Antibody side chains at the ThiS interface

An arginine just ahead of a tail of two valines and three glycines is the most distinctive residue of this site, a positive charge on an otherwise largely hydrophobic stretch. The target is the thiamine biosynthesis protein ThiS from unclassified Candidatus Omnitrophota, and the binder is an antibody Fv. Every structure and effect on binding described here was computed, not measured.

Target sequence: MTVSINGSHRELPDGLTVEGLIQEFHLKPNSVVVEHNHQVVHRNAYPSTPVSDRDTIEIVRVVGGG

Starting antibody: VH: QVQLVQSGAEVKKPGSSVKVSCKASGGIVIVDLYSWVRQAPGQGLEWMGWILPIIDLQNYAQKFQGRVIITADESSNTAYMELNSLKSEDTAVYYCAKGLRIRTPGGTKEFLRGLDIWGQGTMVTVSS VL: DIVLTQTPLSLPVSLGDQASISCRSSQSVLDSDGDDSLHWYLQKPGQSPKLLIYKASNRISGVPDRFSGSGSGTDFTLKISRVEAEDLGVYFCSQSLENLPLTFGAGTKLELK

Backbone model:
Amino acid sequence: MTVSINGSHRELPDGLTVEGLIQEFHLKPNSVVVEHNHQVVHRNAYPSTPVSDRDTIEIVRVVGGG
Amino acid sequence: QVQLVQSGAEVKKPGSSVKVSCKASGGIVIVDLYSWVRQAPGQGLEWMGWILPIIDLQNYAQKFQGRVIITADESSNTAYMELNSLKSEDTAVYYCAKGLRIRTPGGTKEFLRGLDIWGQGTMVTVSS
Amino acid sequence: DIVLTQTPLSLPVSLGDQASISCRSSQSVLDSDGDDSLHWYLQKPGQSPKLLIYKASNRISGVPDRFSGSGSGTDFTLKISRVEAEDLGVYFCSQSLENLPLTFGAGTKLELK
Repeated sequence: MTVSINGSHRELPDGLTVEGLIQEFHLKPNSVVVEHNHQVVHRNAYPSTPVSDRDTIEIVRVVGGG
Repeated sequence: QVQLVQSGAEVKKPGSSVKVSCKASGGIVIVDLYSWVRQAPGQGLEWMGWILPIIDLQNYAQKFQGRVIITADESSNTAYMELNSLKSEDTAVYYCAKGLRIRTPGGTKEFLRGLDIWGQGTMVTVSS
Repeated sequence: DIVLTQTPLSLPVSLGDQASISCRSSQSVLDSDGDDSLHWYLQKPGQSPKLLIYKASNRISGVPDRFSGSGSGTDFTLKISRVEAEDLGVYFCSQSLENLPLTFGAGTKLELK
């Protein structure tokens, strides 16, 4: 599937969740905030929020981690 | 633009607790990084901790571990800082502040802990 | 914890002077992305601190270009090319390096002679 991530188009495996997307980028769920189609995704919804073809994703890193 | 409006000044006795509120307008509190910083009279700035509610993440300065509780409430769009077991040394102005968001030249976005927007401050006086 | 040492602690000036404020950190504030995690604030009397410069040299929108930040690693400088009355107050440096507590310098009071 083709997904817009931080303004750039990326080819990703089908059937990802937001959690799966985070893992594809080698990021940790507790180190990012994700907006899916202009809506913020709660951390507890990362495993259950599907990513679809042509979705718009913004990934914001927490610098300095937690 | 986000604005942060804090609760009013408080006078407290030693051993009591204070809970300072920080209401955001023009933004959503749970999606931003919020720090609490205090300034004793005539003194410098002292960081207390931060929260990023949307990912259930918070961190406290070692000095305040066990005494400070930082929370946020989505429905009221308000962040809170509670400081327990107050001492006269806790007399200070308490600020909430929002972390800066930036876009890097590579197109990624980051939260910086550089504090972009500050509340007006809340004076807490601890005296017997 | 990273200690930030500001010099001078008090800086008397005349309006129109150039001012220079130093901030030295006890260890490098260079982050894993190659950016210096050092920021500059101004606190005017009776007001909250205001962020002026982030990541050593980047001015916040609306901050006049007479303010400039420079330096890297452990040694940083804030310069004001021509001091105006609105610039008076206390300047703080701060660091936000990964996985460490935020810390602030003690402040530099920019005041009239």

Numbering is sequential along each chain. In the starting model, heavy-chain K109 and F111 in CDR-H3 formed backbone hydrogen bonds with that arginine, target R61, while heavy-chain E110 and light-chain D33 paired with its charge. Basic CDR-H3 residues met target E35 and E58, and CDR-H2 covered target V33. Each trial made swaps in the parent sequence, meaning the best design up to then.

Trial 1 made heavy-chain I55V, shortening a CDR-H2 isoleucine that lay against target N30, V33 and R43. Predicted binding was reduced. The variant could not be placed reliably on the target, so it is only an inference that valine was too small for this patch.

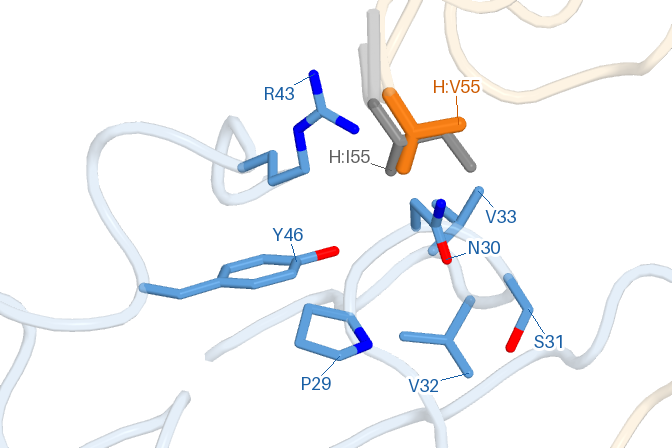
Heavy-chain I55V near target N30, V33 and R43, with the old side chain gray, the new one orange and target residues blue. In every panel, a dashed line is a polar contact in that particular model; some don't hold up in repeat predictions, and the text doesn't count them.

Trial 2 tested heavy-chain L33Q in CDR-H1, where the leucine only grazed target V62. Predicted binding was essentially unchanged, and the parent sequence stayed. Glutamine made the same faint contact, suggesting that little depended on this side chain's polarity.

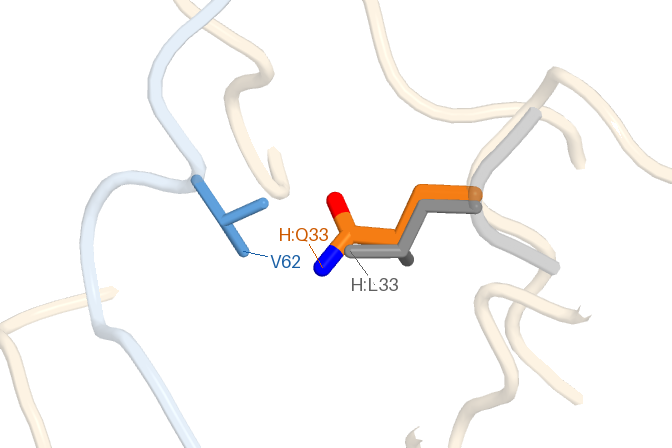
Heavy-chain L33Q beside target V62.

In trial 3, heavy-chain L52T + R101S replaced a leucine resting on target V33 and an arginine salt-bridged to target E35. The variant was a poorer predicted binder. It gave no dependable pose. Small polar residues plausibly gave up both hydrophobic cover and charge pairing, but their effects could not be separated.

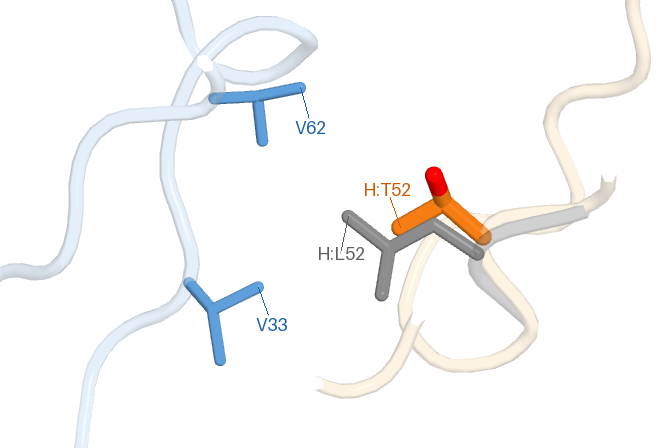
Heavy-chain L52T laid onto the earlier pose, with target V33 and V62.

Trial 4 introduced light-chain E98S at a CDR-L3 glutamate lying against target G64. Predicted binding stayed about level, and the swap was not kept. Serine scarcely reached that glycine, while heavy-chain R113 settled against it, perhaps compensating.

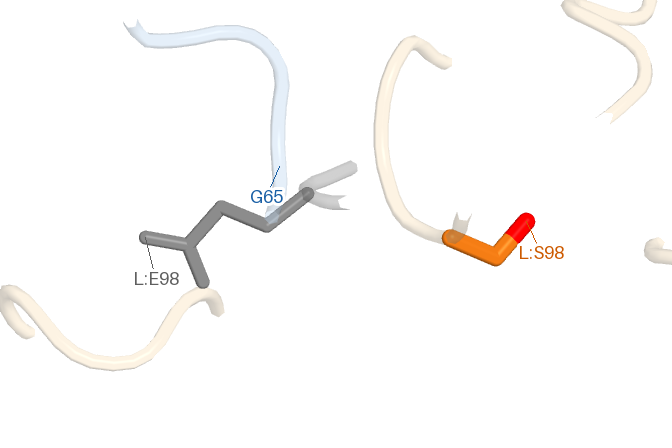
Light-chain E98S near target G65, with the old binder laid onto the new pose.

Trial 5 made heavy-chain I55L, again replacing the isoleucine on target N30, V33 and R43. Predicted binding improved, and this became the parent sequence. Leucine lay along target N30, S31, V32 and V33. Heavy-chain V31 also reached target V33, and heavy-chain R101 reached target V60, although backbone hydrogen bonds to target R43 and V63 were lost. Leucine branches farther from the backbone than isoleucine or valine, and that shape probably fitted this surface better.

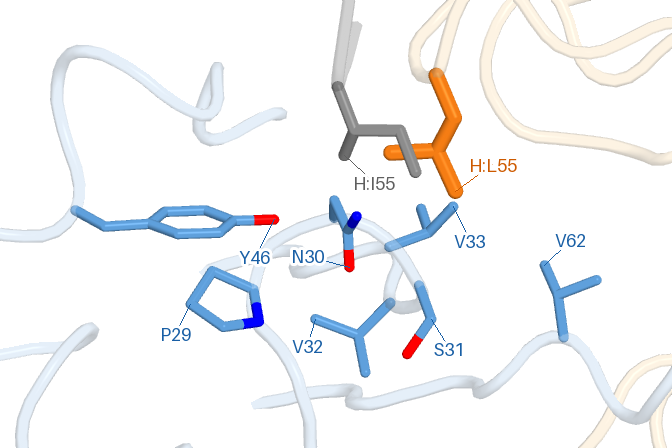
Heavy-chain I55L with target N30, S31, V32 and V33.

Trial 6 combined heavy-chain K109I + light-chain N99S. The lysine formed a salt bridge with target E58, touched target N6 and V60, and paired its backbone with target I59 and R61. The asparagine hydrogen-bonded to the backbone of target G65. The pair reduced predicted binding. Isoleucine kept the packing but lost the salt bridge and the bond to target I59, while serine only brushed the tail. Losing polar contacts at either position could have been responsible.

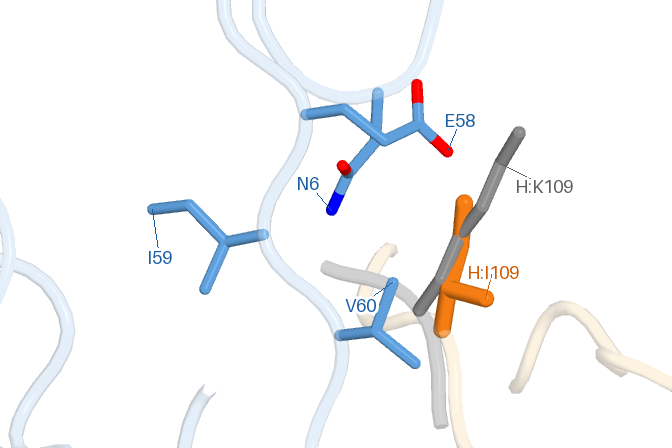
Heavy-chain K109I among target N6, E58, I59 and V60.

Trial 7, heavy-chain R101N + K109R, changed the residues paired with target E35 and E58 respectively, both of which also touched target V60. A poorer predicted binder resulted. Heavy-chain R109 bridged both glutamates, but the asparagine found no lasting contact, and heavy-chain V31 and L52 left target V33. One arginine serving both acids apparently did not replace the original arrangement.

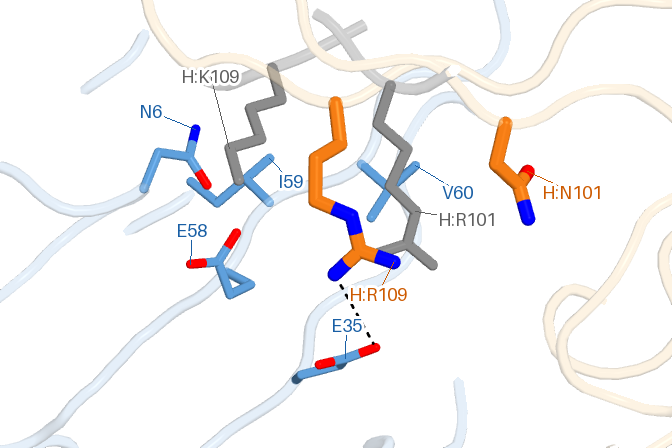
Heavy-chain R101N + K109R with target E35, E58 and V60.

In trial 8, heavy-chain L55Q + R101Y replaced the leucine spanning target N30 to V33 and the arginine on target E35 and V60. Predicted binding was sharply reduced. No trustworthy pose emerged. A polar amide on the hydrophobic patch and an uncharged ring beside the glutamate were both plausible causes.

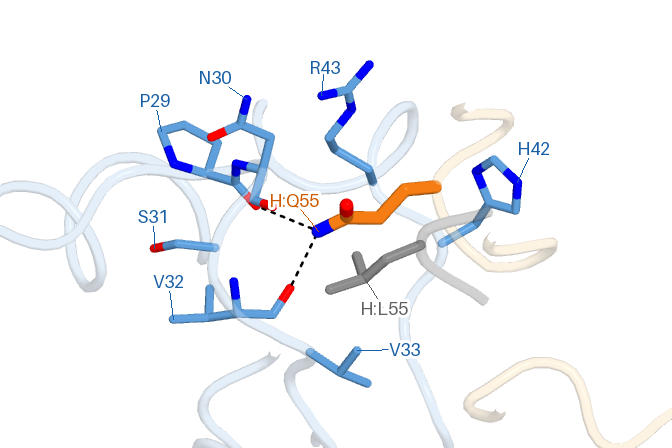
Heavy-chain L55Q near target N30, S31, V32 and V33.

Trial 9 tested heavy-chain V31I + T108I. The CDR-H1 valine touched target V33 and V40, and the CDR-H3 threonine touched target F25. This was a far better predicted binder and became the parent sequence. Heavy-chain I31 added contact with target E35, and heavy-chain I108 extended to target L27 and R61, although light-chain D33 lost its salt bridge to that arginine. Both swaps probably buried more nonpolar surface, but neither was tested alone.

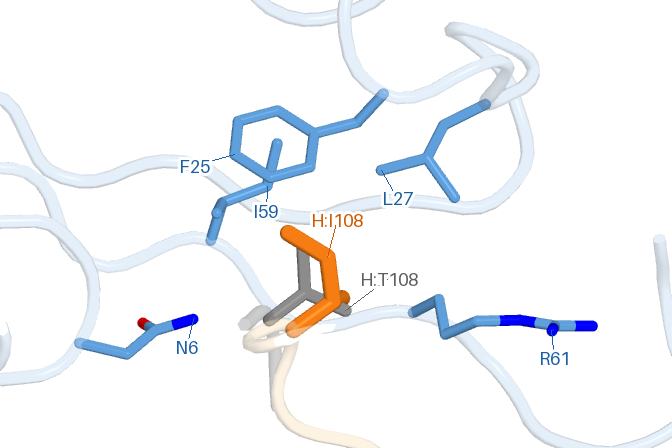
Heavy-chain T108I with target F25, L27, I59 and R61.

Trial 10 made heavy-chain L55Y + R101W, where the leucine now lay on target S31, V32 and V33 and the arginine still met target E35 and V60. The result was a much poorer predicted binder. Its placement was too uncertain to read contacts from. The rings may have been too bulky, and tryptophan could not supply a salt bridge.

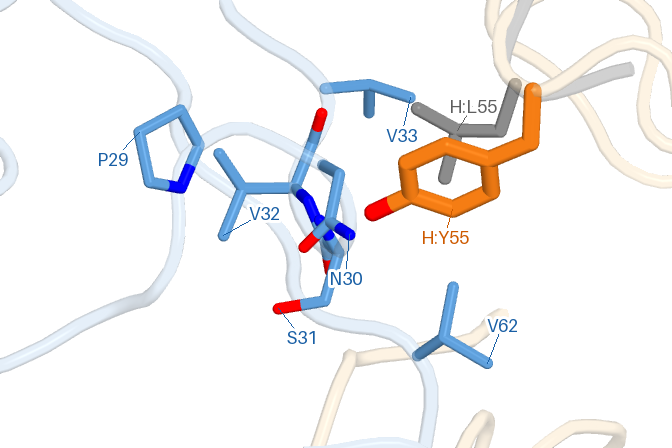
Heavy-chain L55Y laid onto the earlier pose, with target S31, V32 and V33.

Trial 11 paired heavy-chain E110Q + light-chain E98D. Both glutamates touched target V63, and the heavy-chain one formed a salt bridge with target R61. Predicted binding hardly moved, so the parent sequence stood. Glutamine kept the packing and hydrogen-bonded to the arginine, while aspartate skimmed target G64 and G65. A neutral partner for target R61 appeared adequate here.

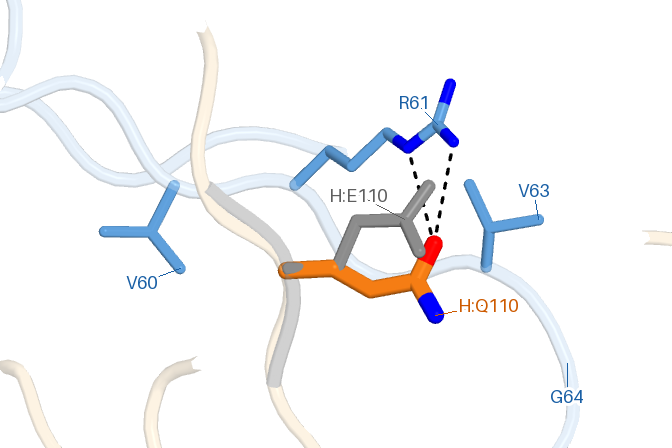
Heavy-chain E110Q beside target R61 and V63.

In trial 12, heavy-chain R101K + I108V altered the arginine on target E35 and V60 and the isoleucine on target F25, L27 and R61. Predicted binding was about the same, and neither swap was retained. Lysine kept contact with target V60 without the salt bridge, and valine touched target F25, I59 and R61. That salt bridge thus seemed dispensable, at least with positive charge and hydrophobic packing preserved.

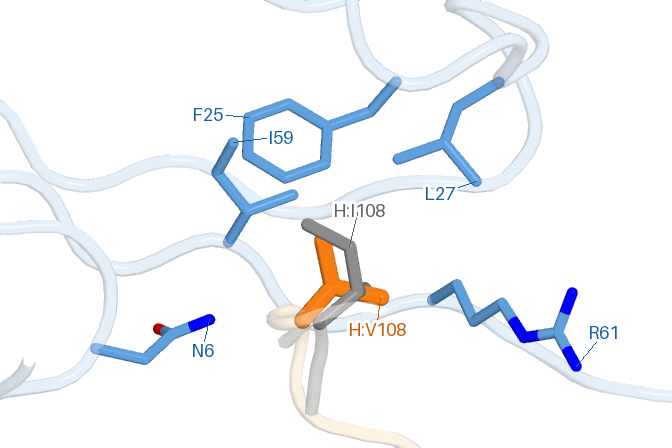
Heavy-chain I108V with target F25, L27, I59 and R61.

Trial 13 introduced heavy-chain P53H + R103L. The CDR-H2 proline had no consistent target contact, while the CDR-H3 arginine lay against target N6 and hydrogen-bonded to its backbone. Predicted binding improved, and both swaps entered the parent sequence. Histidine made no stable contact either, leucine only grazed target N6, and heavy-chain L57 drew back from target V62. The contacts did not explain the gain.

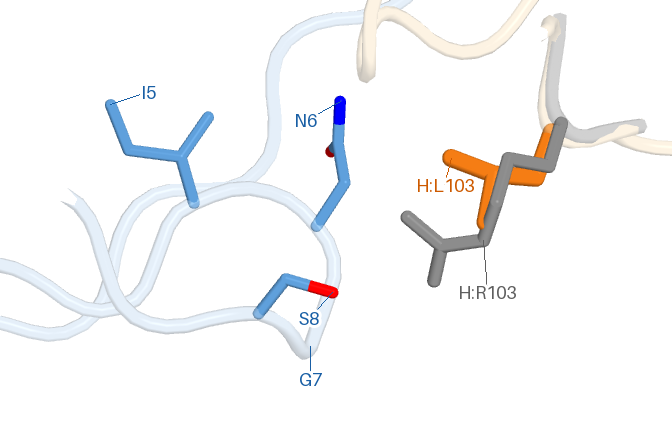
Heavy-chain R103L near target I5, N6, G7 and S8.

Trial 14, heavy-chain D32Q + R101P, replaced a CDR-H1 aspartate with no regular target partner and the arginine on target E35 and V60. Predicted binding was greatly reduced. Glutamine remained unengaged, and proline touched target V60 but offered no salt bridge. Proline may have cost both the charge and the loop's preferred shape, though an indirect effect of losing the aspartate was also possible.

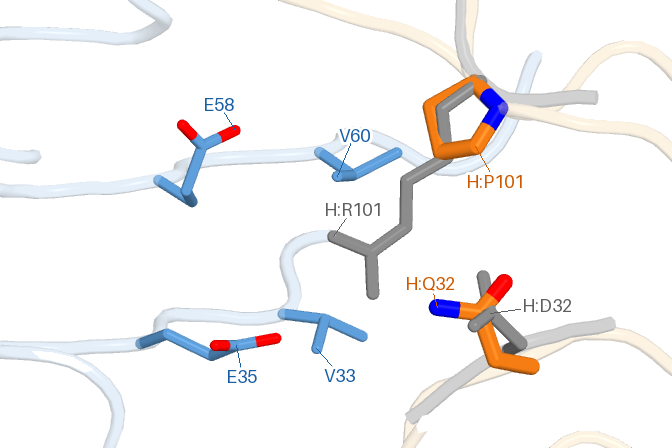
Heavy-chain D32Q + R101P with target V33, E35, E58 and V60.

Trial 15 tested heavy-chain I30M + L52K. The isoleucine lightly touched target H42, and the leucine sat on target V33. The variant was a far poorer predicted binder. Methionine reached target V40, while lysine turned to target V62 and the backbone of target V63. Heavy-chain I54 lost target H42, and heavy-chain L55 lost target S31 and V32. A charge among the valines may have displaced CDR-H2, although methionine's share was unknown.

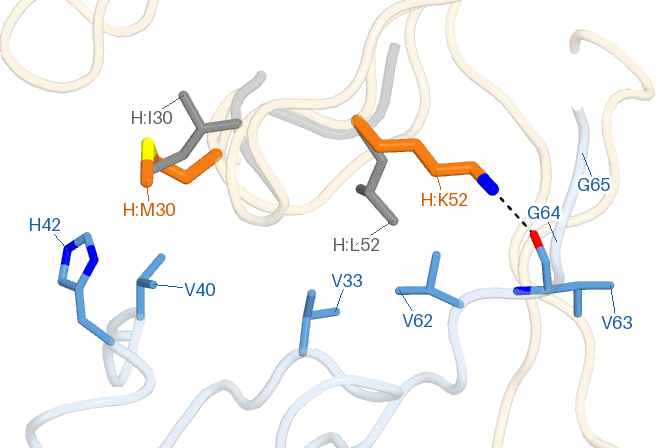
Heavy-chain I30M + L52K with target V33, V40, H42, V62 and V63.

In trial 16, heavy-chain L52I + light-chain E98K changed the leucine on target V33 and the glutamate on target V63 and G64. Predicted binding was effectively unchanged, and the parent sequence stayed. Isoleucine made glancing contact with target V33 and V62, and lysine rested on target V63. Those tail residues have uncharged side chains, which may explain why the charge reversal was tolerated.

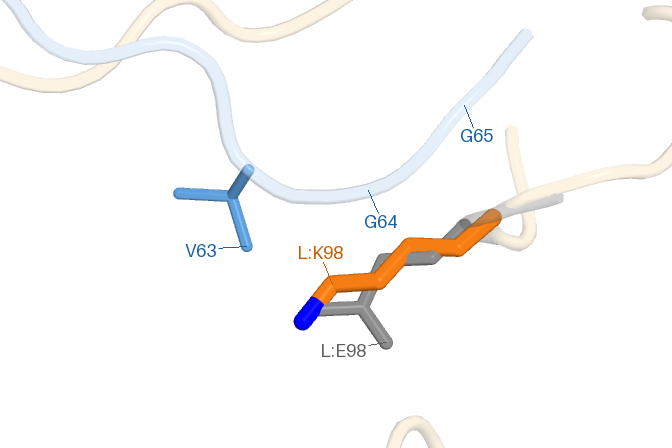
Light-chain E98K beside target V63, G64 and G65.

Trial 17 combined heavy-chain L57M + light-chain N99G, at residues that just brushed target V62 and G64 respectively. The variant was neither a better nor a poorer predicted binder and was set aside. Methionine settled against target V62, and glycine formed a backbone hydrogen bond with target G65. Extra contacts around a probably flexible tail seemed to add little.

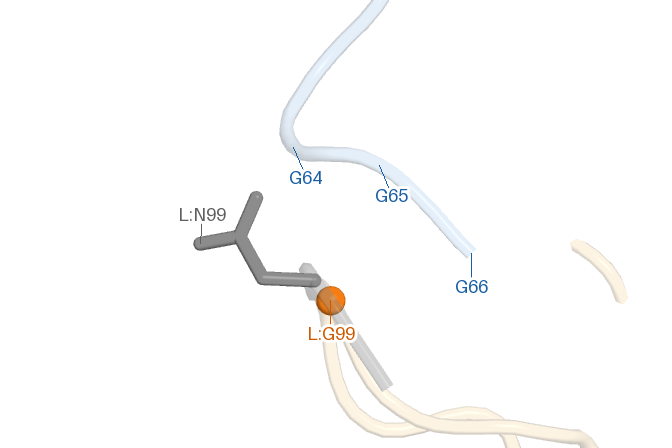
Light-chain N99G with target G64, G65 and G66.

The best design came from trial 13 and carried heavy-chain V31I + P53H + I55L + R103L + T108I, with the light chain unaltered. It was a far better predicted binder than the starting antibody, and its interface was modelled with confidence.

Final antibody: VH: QVQLVQSGAEVKKPGSSVKVSCKASGGIVIIDLYSWVRQAPGQGLEWMGWILHILDLQNYAQKFQGRVIITADESSNTAYMELNSLKSEDTAVYYCAKGLRILTPGGIKEFLRGLDIWGQGTMVTVSS VL: DIVLTQTPLSLPVSLGDQASISCRSSQSVLDSDGDDSLHWYLQKPGQSPKLLIYKASNRISGVPDRFSGSGSGTDFTLKISRVEAEDLGVYFCSQSLENLPLTFGAGTKLELK

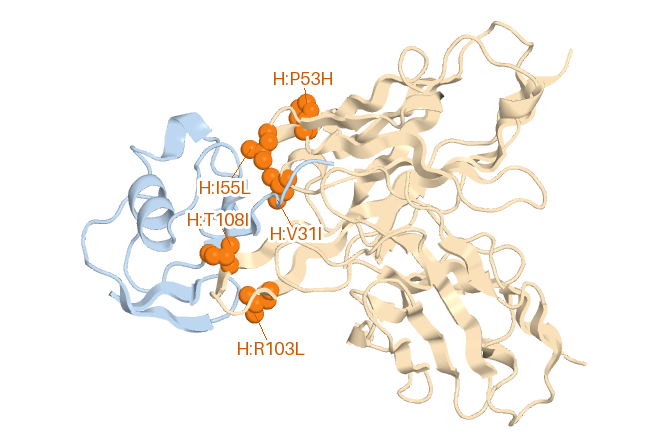
The whole final complex, with the target pale blue, the binder pale orange and side chains that differ from the start as orange spheres.

The predictions favored a CDR-H3 running along the target's last strand, with heavy-chain K109 and F111 supplying backbone hydrogen bonds and the phenylalanine, which was never varied, covering target V33, V60 and V62. Around it they favored aliphatic side chains. Leucine at heavy-chain 55, on target S31 to V33, was the only gain traced to a single swap. Isoleucines at heavy-chain 31 and 108 helped as a pair, the first on target V33 and V40 and the second on target F25 and L27. Valine at heavy-chain 108 and isoleucine at heavy-chain 52 were tolerated.

Near target E35 and E58, the predictions favored long, positive side chains: arginine or lysine at heavy-chain 101, and lysine at heavy-chain 109. Charge seemed to matter less at heavy-chain 110 and light-chain 98. They argued against uncharged residues at heavy-chain 101 or 109, polar or charged ones at heavy-chain 52, and smaller, polar or aromatic ones at heavy-chain 55, though all of these warnings except the one against valine rested on paired swaps.